Mutating an antibody Fv against Micrococcales excisionase

The target is excisionase from Micrococcales: MPDTLTGRYVTQSTAAEYLNVTDRTIRNLIARGDLTGYRLGARAIRVDRAELDALLTPIPTAGDHR

The starting heavy (HC) and light (LC) chains, each numbered sequentially: VH: EVQLVQSGAEVKKPGESLKISCKGSGYNFTRFRIGWVRQMPGKGLEWMGIINPAFSNTRYSPSFQGQVTISADKSITTAYLQWSSLKASDTAMYYCARFPFLLYGSGKLLWGQGTLVTVSS VL: DIVMTQTPLSSPVTLGQPASISCRSSQSLLFDNDKNLLSWLQQRPGQPPRLLIYEASNRASGVPDRFSGSGAGTDFTLKISRVEAEDVGVYYCMQSVQLPITFGGGTKVEIK

All structures and effects described here come from computational prediction, not measurement.

In the first trial, the HC N57T+F101P variant, the binder's predicted hold on the target is essentially unchanged. HC Asn57 in CDR-H2 gives up hydrogen bonds to target Thr36 and Glu51, and HC Phe101 in CDR-H3 gives up packing against target Asp34 and Leu55. The contacts do not explain why this is tolerated. The starting design remains the baseline.

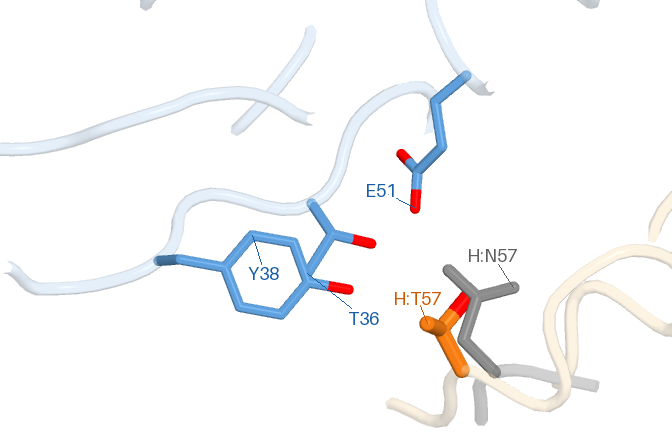
HC N57T beside target Thr36, Tyr38 and Glu51, with the old side chain gray, the new one orange and target residues blue. Only one of the repeated predictions is pictured each time, with dashes for its possible hydrogen bonds; a bond that most other predictions lack is treated as absent in the text.

As far as predicted binding goes, LC L99I in CDR-L3 is detrimental. The leucine makes a backbone hydrogen bond with target Ala31 and rests against target Arg32 and Gly33. Isoleucine branches closer to the backbone and may fit poorly, but the variant cannot be placed reliably enough to tell.

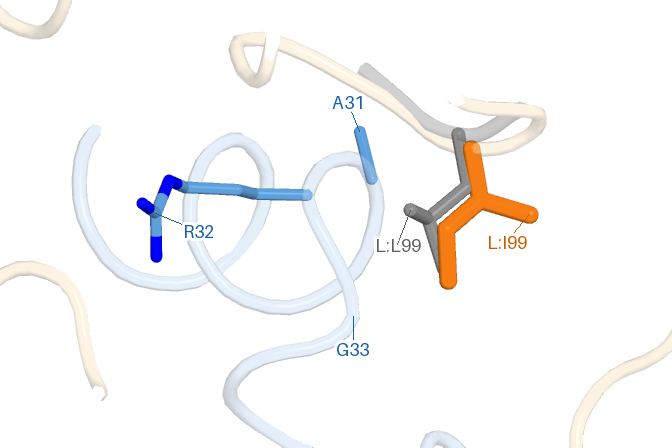
LC L99I with target Ala31, Arg32 and Gly33.

With LC F31D in CDR-L1, the modelled hold on the target loosens sharply. The phenylalanine lies across target Asn28, Leu29 and Arg32. The variant's binding geometry is uncertain, but a small, charged aspartate probably cannot replace that broad ring.

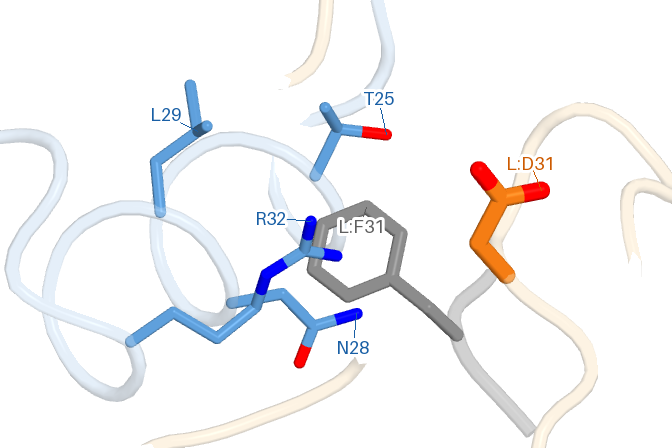
LC F31D with target Thr25, Asn28, Leu29 and Arg32.

Predicted binding strength for LC I101Y in CDR-L3 is far higher than for the baseline. The isoleucine has no consistent target contact, whereas tyrosine packs against target Arg32 and hydrogen bonds to its backbone. LC Ser96 also gains a hydrogen bond to that arginine. The longer, polar-tipped side chain seems to bridge a gap, and it joins the baseline.

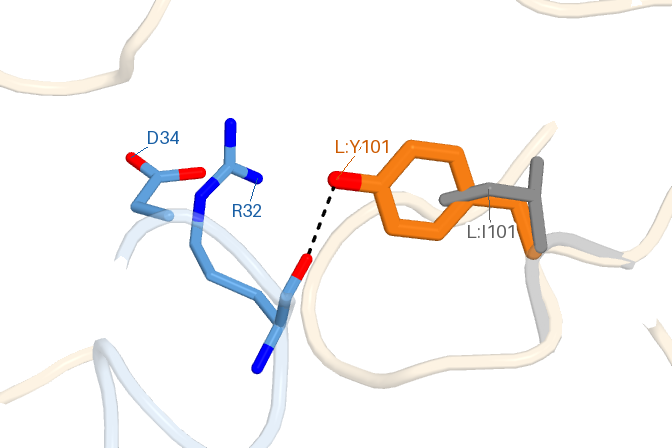
LC I101Y with target Arg32 and Asp34.

The binder bearing LC V97Q is predicted to perform like the baseline. At this CDR-L3 position, valine and glutamine alike only graze target Asn28, Ala31 and Arg32, so there seems little to gain or lose. Valine stays.

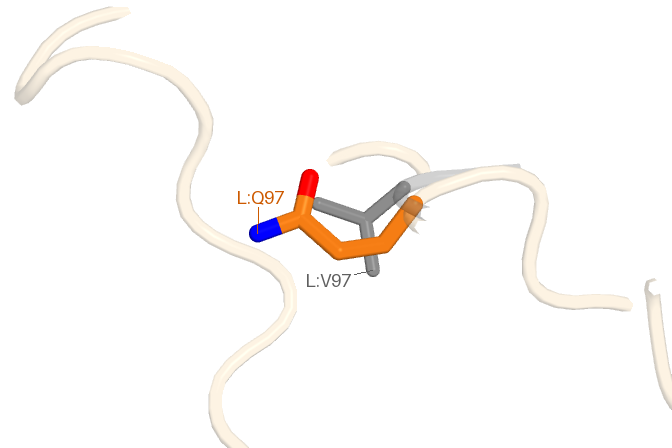
LC V97Q, with no target residue near enough to draw.

In the HC R31K+Y104F variant, the computed hold on the target is about the same. HC residue 31 in CDR-H1 trades packing against target Thr57 for a hydrogen bond to the backbone of target Ala54. HC residue 104 in CDR-H3 loses its own bond to that backbone along with its hydroxyl, and shifts from target Thr57 to Leu55. The exchanges may balance, and neither is kept.

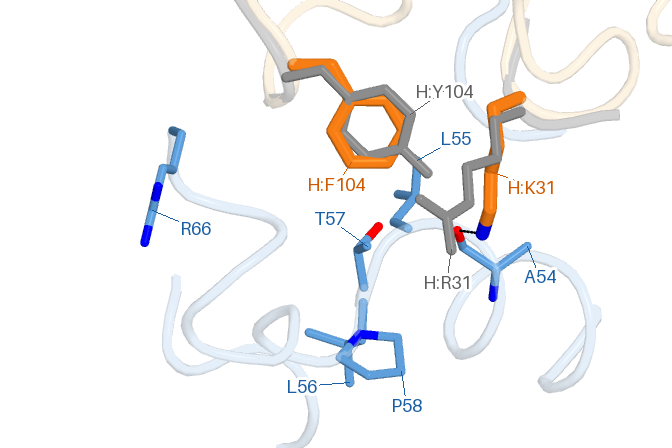
HC R31K+Y104F with target Ala54, Leu55 and Thr57.

For predicted binding, HC N57H + LC S96E is neutral. Histidine preserves the hydrogen bonds to target Thr36 and Glu51. In CDR-L3, glutamate keeps the backbone hydrogen bond to target Arg32 but loses the serine's side-chain bond and forms no salt bridge. Opposite charges do not always pair just because they are near. The baseline stands.

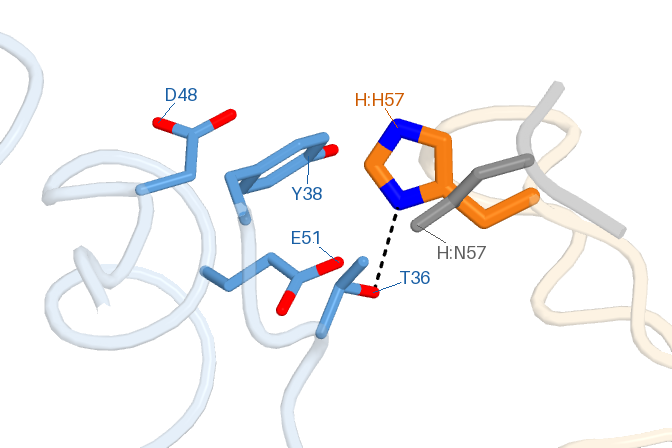
HC N57H with target Thr36, Tyr38, Asp48 and Glu51.

With HC R31K alone, the predicted hold hardly changes. Lysine leans on target Thr57 just as arginine does, suggesting that either long, positive side chain serves. Arginine is retained.

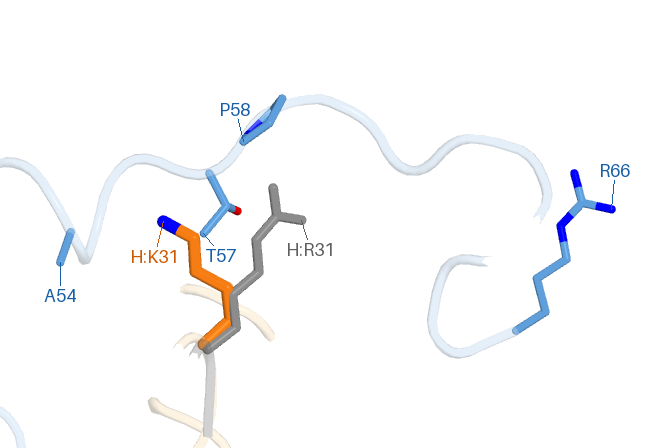
HC R31K with target Ala54, Thr57, Pro58 and Arg66.

Computed binding strength for HC R33K+F101N is lower than for the baseline. In CDR-H1, lysine keeps the salt bridge to target Asp34 but lacks the arginine's packing there and its hydrogen bond to the backbone of target Gly33. HC Asn101 still meets target Asp34 but no longer Leu55. Preserving charge evidently need not preserve contacts, though either mutation could cause the drop.

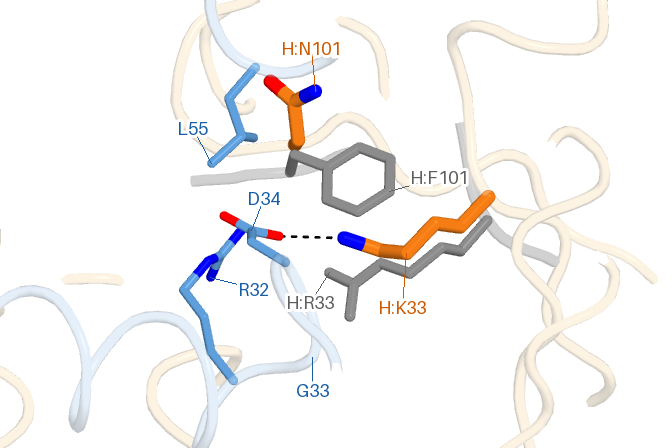
HC R33K+F101N with target Arg32, Gly33, Asp34 and Leu55.

The binder bearing HC F101K + LC V97W is predicted to fall far short of the baseline. Lysine only brushes target Asp34 and Leu55, where the ring sat, and the bulky tryptophan adds no firm contact. LC Tyr101 also loses its packing against target Arg32, and LC Asp32 its hydrogen bond to target Asn28, hinting at a wider disturbance.

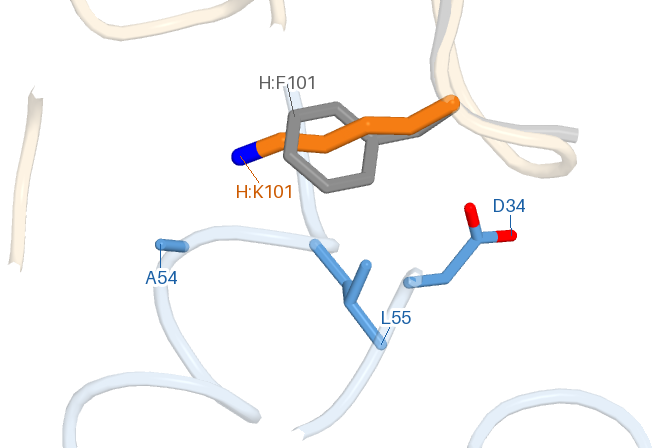
HC F101K with target Asp34, Ala54 and Leu55.

In the HC L102Y+L103Y variant, the modelled hold on the target is stronger. Within CDR-H3, HC Tyr102 keeps the leucine's packing against target Arg32 and its backbone hydrogen bond to target Asp34, while HC residue 103 moves from target Leu55 to Leu29. HC Tyr104 loses its bond to target Ala54. The larger rings may cover this helical surface better, although their separate effects are unknown. Both enter the baseline.

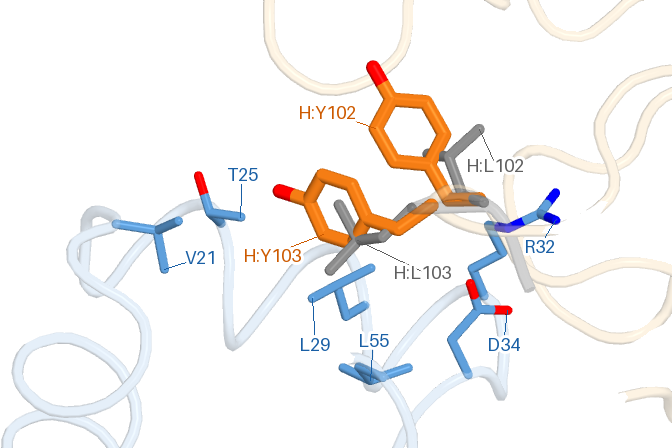
HC L102Y+L103Y with target Leu29, Arg32, Asp34 and Leu55.

As far as computed binding goes, HC F55I + LC L37I is detrimental. HC Phe55 in CDR-H2 spans target Ala50, Glu51 and Ala54, whereas isoleucine reaches only the glutamate. In CDR-L1, LC Ile37 skims target Arg32, against which leucine sat closely. Both sites lose packing, and either may account for the result.

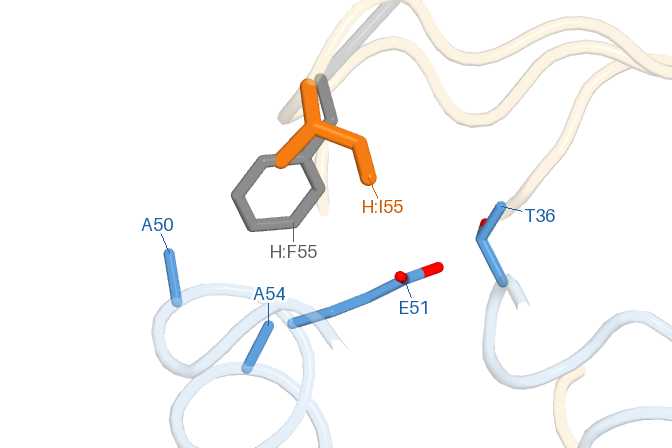
HC F55I with target Ala50, Glu51 and Ala54.

With HC G26R + LC L99G, the predicted hold loosens greatly. HC position 26 in CDR-H1 makes no lasting contact before or after. LC Gly99 retains the backbone hydrogen bond with target Ala31 but has no side chain to lay against target Arg32 and Gly33. That loss is the likelier cause, though the trial does not isolate it.

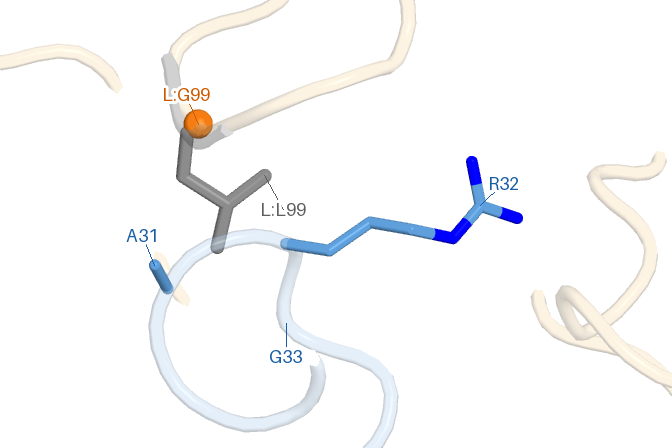
LC L99G with target Ala31, Arg32 and Gly33.

Predicted binding strength for HC F101Y is about level with the baseline. Tyrosine covers target Asp34 and Leu55 as phenylalanine does, and its hydroxyl finds no hydrogen bond partner on the target. Neighboring binder residues gain some packing without evident benefit, so the baseline is unchanged.

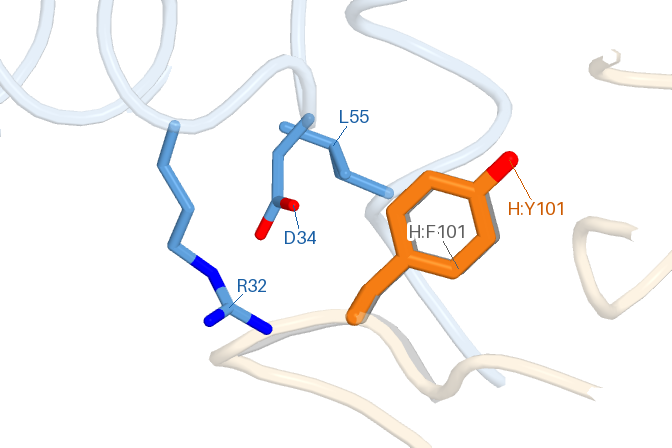
HC F101Y with target Arg32, Asp34 and Leu55.

The binder bearing HC F101Y + LC S96D is predicted to outperform the baseline. LC Asp96 keeps the backbone hydrogen bond to target Arg32 and replaces the serine's side-chain bond with a salt bridge. HC Tyr101 extends its packing to target Ala54, and HC Tyr104 bonds to that residue's backbone again while settling against target Leu55. Since HC F101Y alone is neutral, the aspartate appears decisive, perhaps in concert with the tyrosine. Its shorter side chain may position the charge better than the earlier glutamate. Both mutations are carried forward.

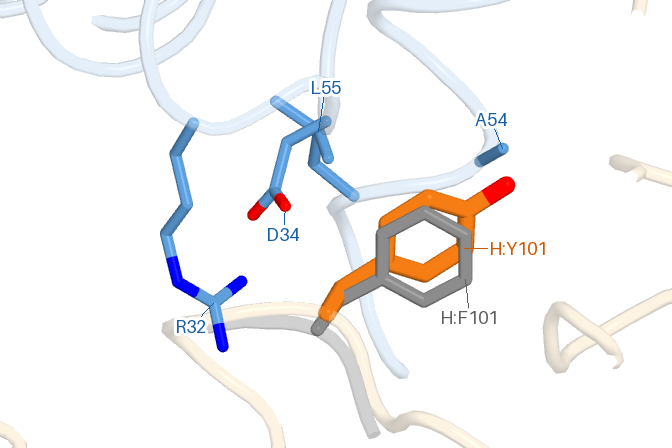
HC F101Y with target Arg32, Asp34, Ala54 and Leu55.

In the HC Y101P+Y102L variant, the computed hold is weaker. HC Leu102 keeps the tyrosine's contacts, but proline surrenders close packing against target Asp34, Ala54 and Leu55, and HC Tyr104 lets go of the latter two. Proline is tolerated in the first trial, so the cost may reflect the changed surroundings, the return to leucine, or both.

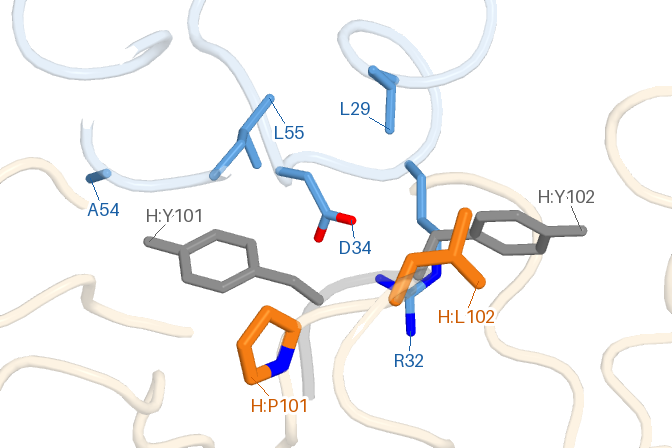
HC Y101P+Y102L with target Arg32, Asp34, Ala54 and Leu55.

For modelled binding, LC D32L+Y101D is detrimental. In CDR-L1, leucine touches target Thr25 and Asn28 but cannot reproduce the aspartate's hydrogen bonds to them. LC Asp101 loses the tyrosine's grip on target Arg32, probably being too short to reach it despite the complementary charge. Either loss could contribute.

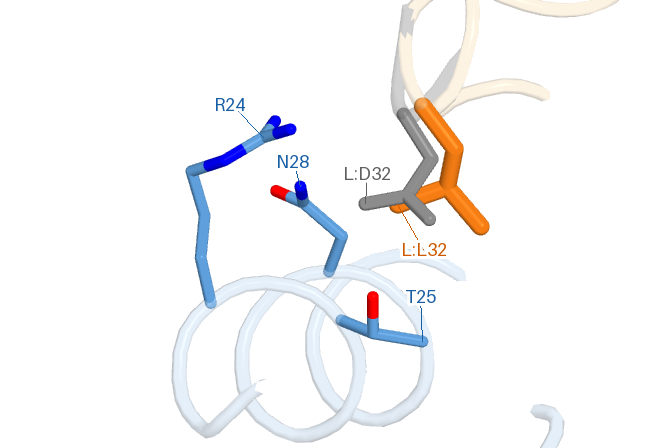
LC D32L with target Arg24, Thr25 and Asn28.

With HC F55I + LC L37D, the predicted hold loosens drastically. Isoleucine again loses target Ala50 and Ala54. LC Asp37 exchanges packing against target Arg32 for a salt bridge, while HC Arg31 and HC Arg33 lose hydrogen bonds to the target backbone. The drop exceeds that for HC F55I + LC L37I, albeit from a different baseline. Burying another carboxylate near an arginine already paired with LC Asp96 may cost more than it returns.

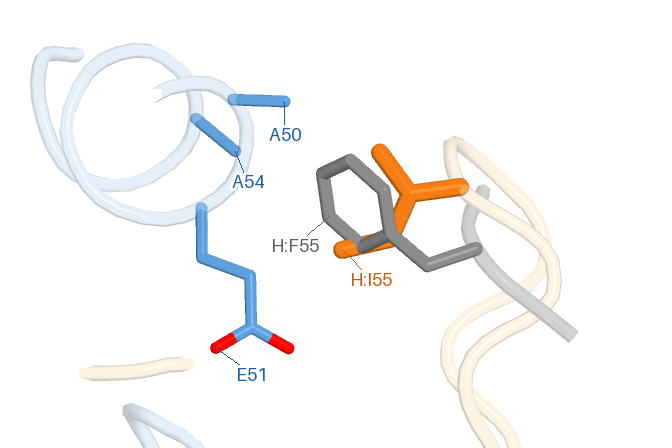
HC F55I with target Ala50, Glu51 and Ala54.

The best design overall carries HC F101Y+L102Y+L103Y and LC S96D+I101Y. Its interface is modelled with confidence, and it is predicted to bind far better than the starting design.

Its sequence is: VH: EVQLVQSGAEVKKPGESLKISCKGSGYNFTRFRIGWVRQMPGKGLEWMGIINPAFSNTRYSPSFQGQVTISADKSITTAYLQWSSLKASDTAMYYCARFPYYYYGSGKLLWGQGTLVTVSS VL: DIVMTQTPLSSPVTLGQPASISCRSSQSLLFDNDKNLLSWLQQRPGQPPRLLIYEASNRASGVPDRFSGSGAGTDFTLKISRVEAEDVGVYYCMQDVQLPYTFGGGTKVEIK

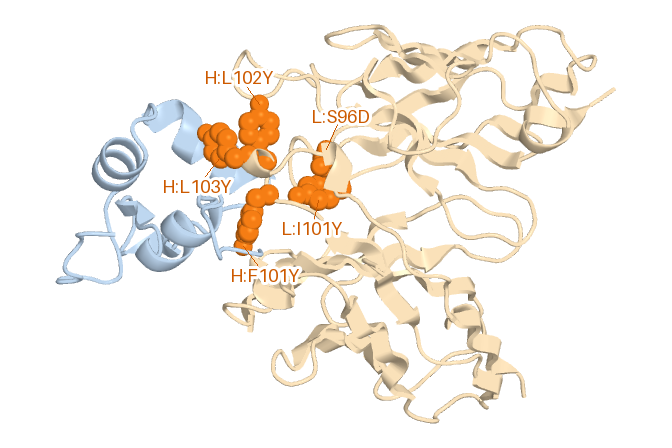
The final complex, with the target pale blue, the binder pale orange and the mutated side chains as orange spheres.

The predictions favor a binder that surrounds target Arg32, with tyrosine at LC 101 to reach its backbone, aspartate at LC 96 to pair with its charge, and LC Phe31, LC Leu37 and LC Leu99 packed around it. They also favor tyrosines together at HC 102 and 103, over target Arg32 and Leu29. With less certainty, since the evidence comes from paired mutations, they support keeping HC Arg33 and an aromatic HC 101 against target Asp34, HC Phe55 across target Ala50, Glu51 and Ala54, and LC Asp32 bonded to target Thr25 and Asn28.

HC 31 and HC 57 appear tolerant of the substitutions tried. The predictions generally disfavor exchanging interface rings for small or charged side chains, reshaping or removing the side chain of LC Leu99, and adding a salt bridge at the expense of existing packing.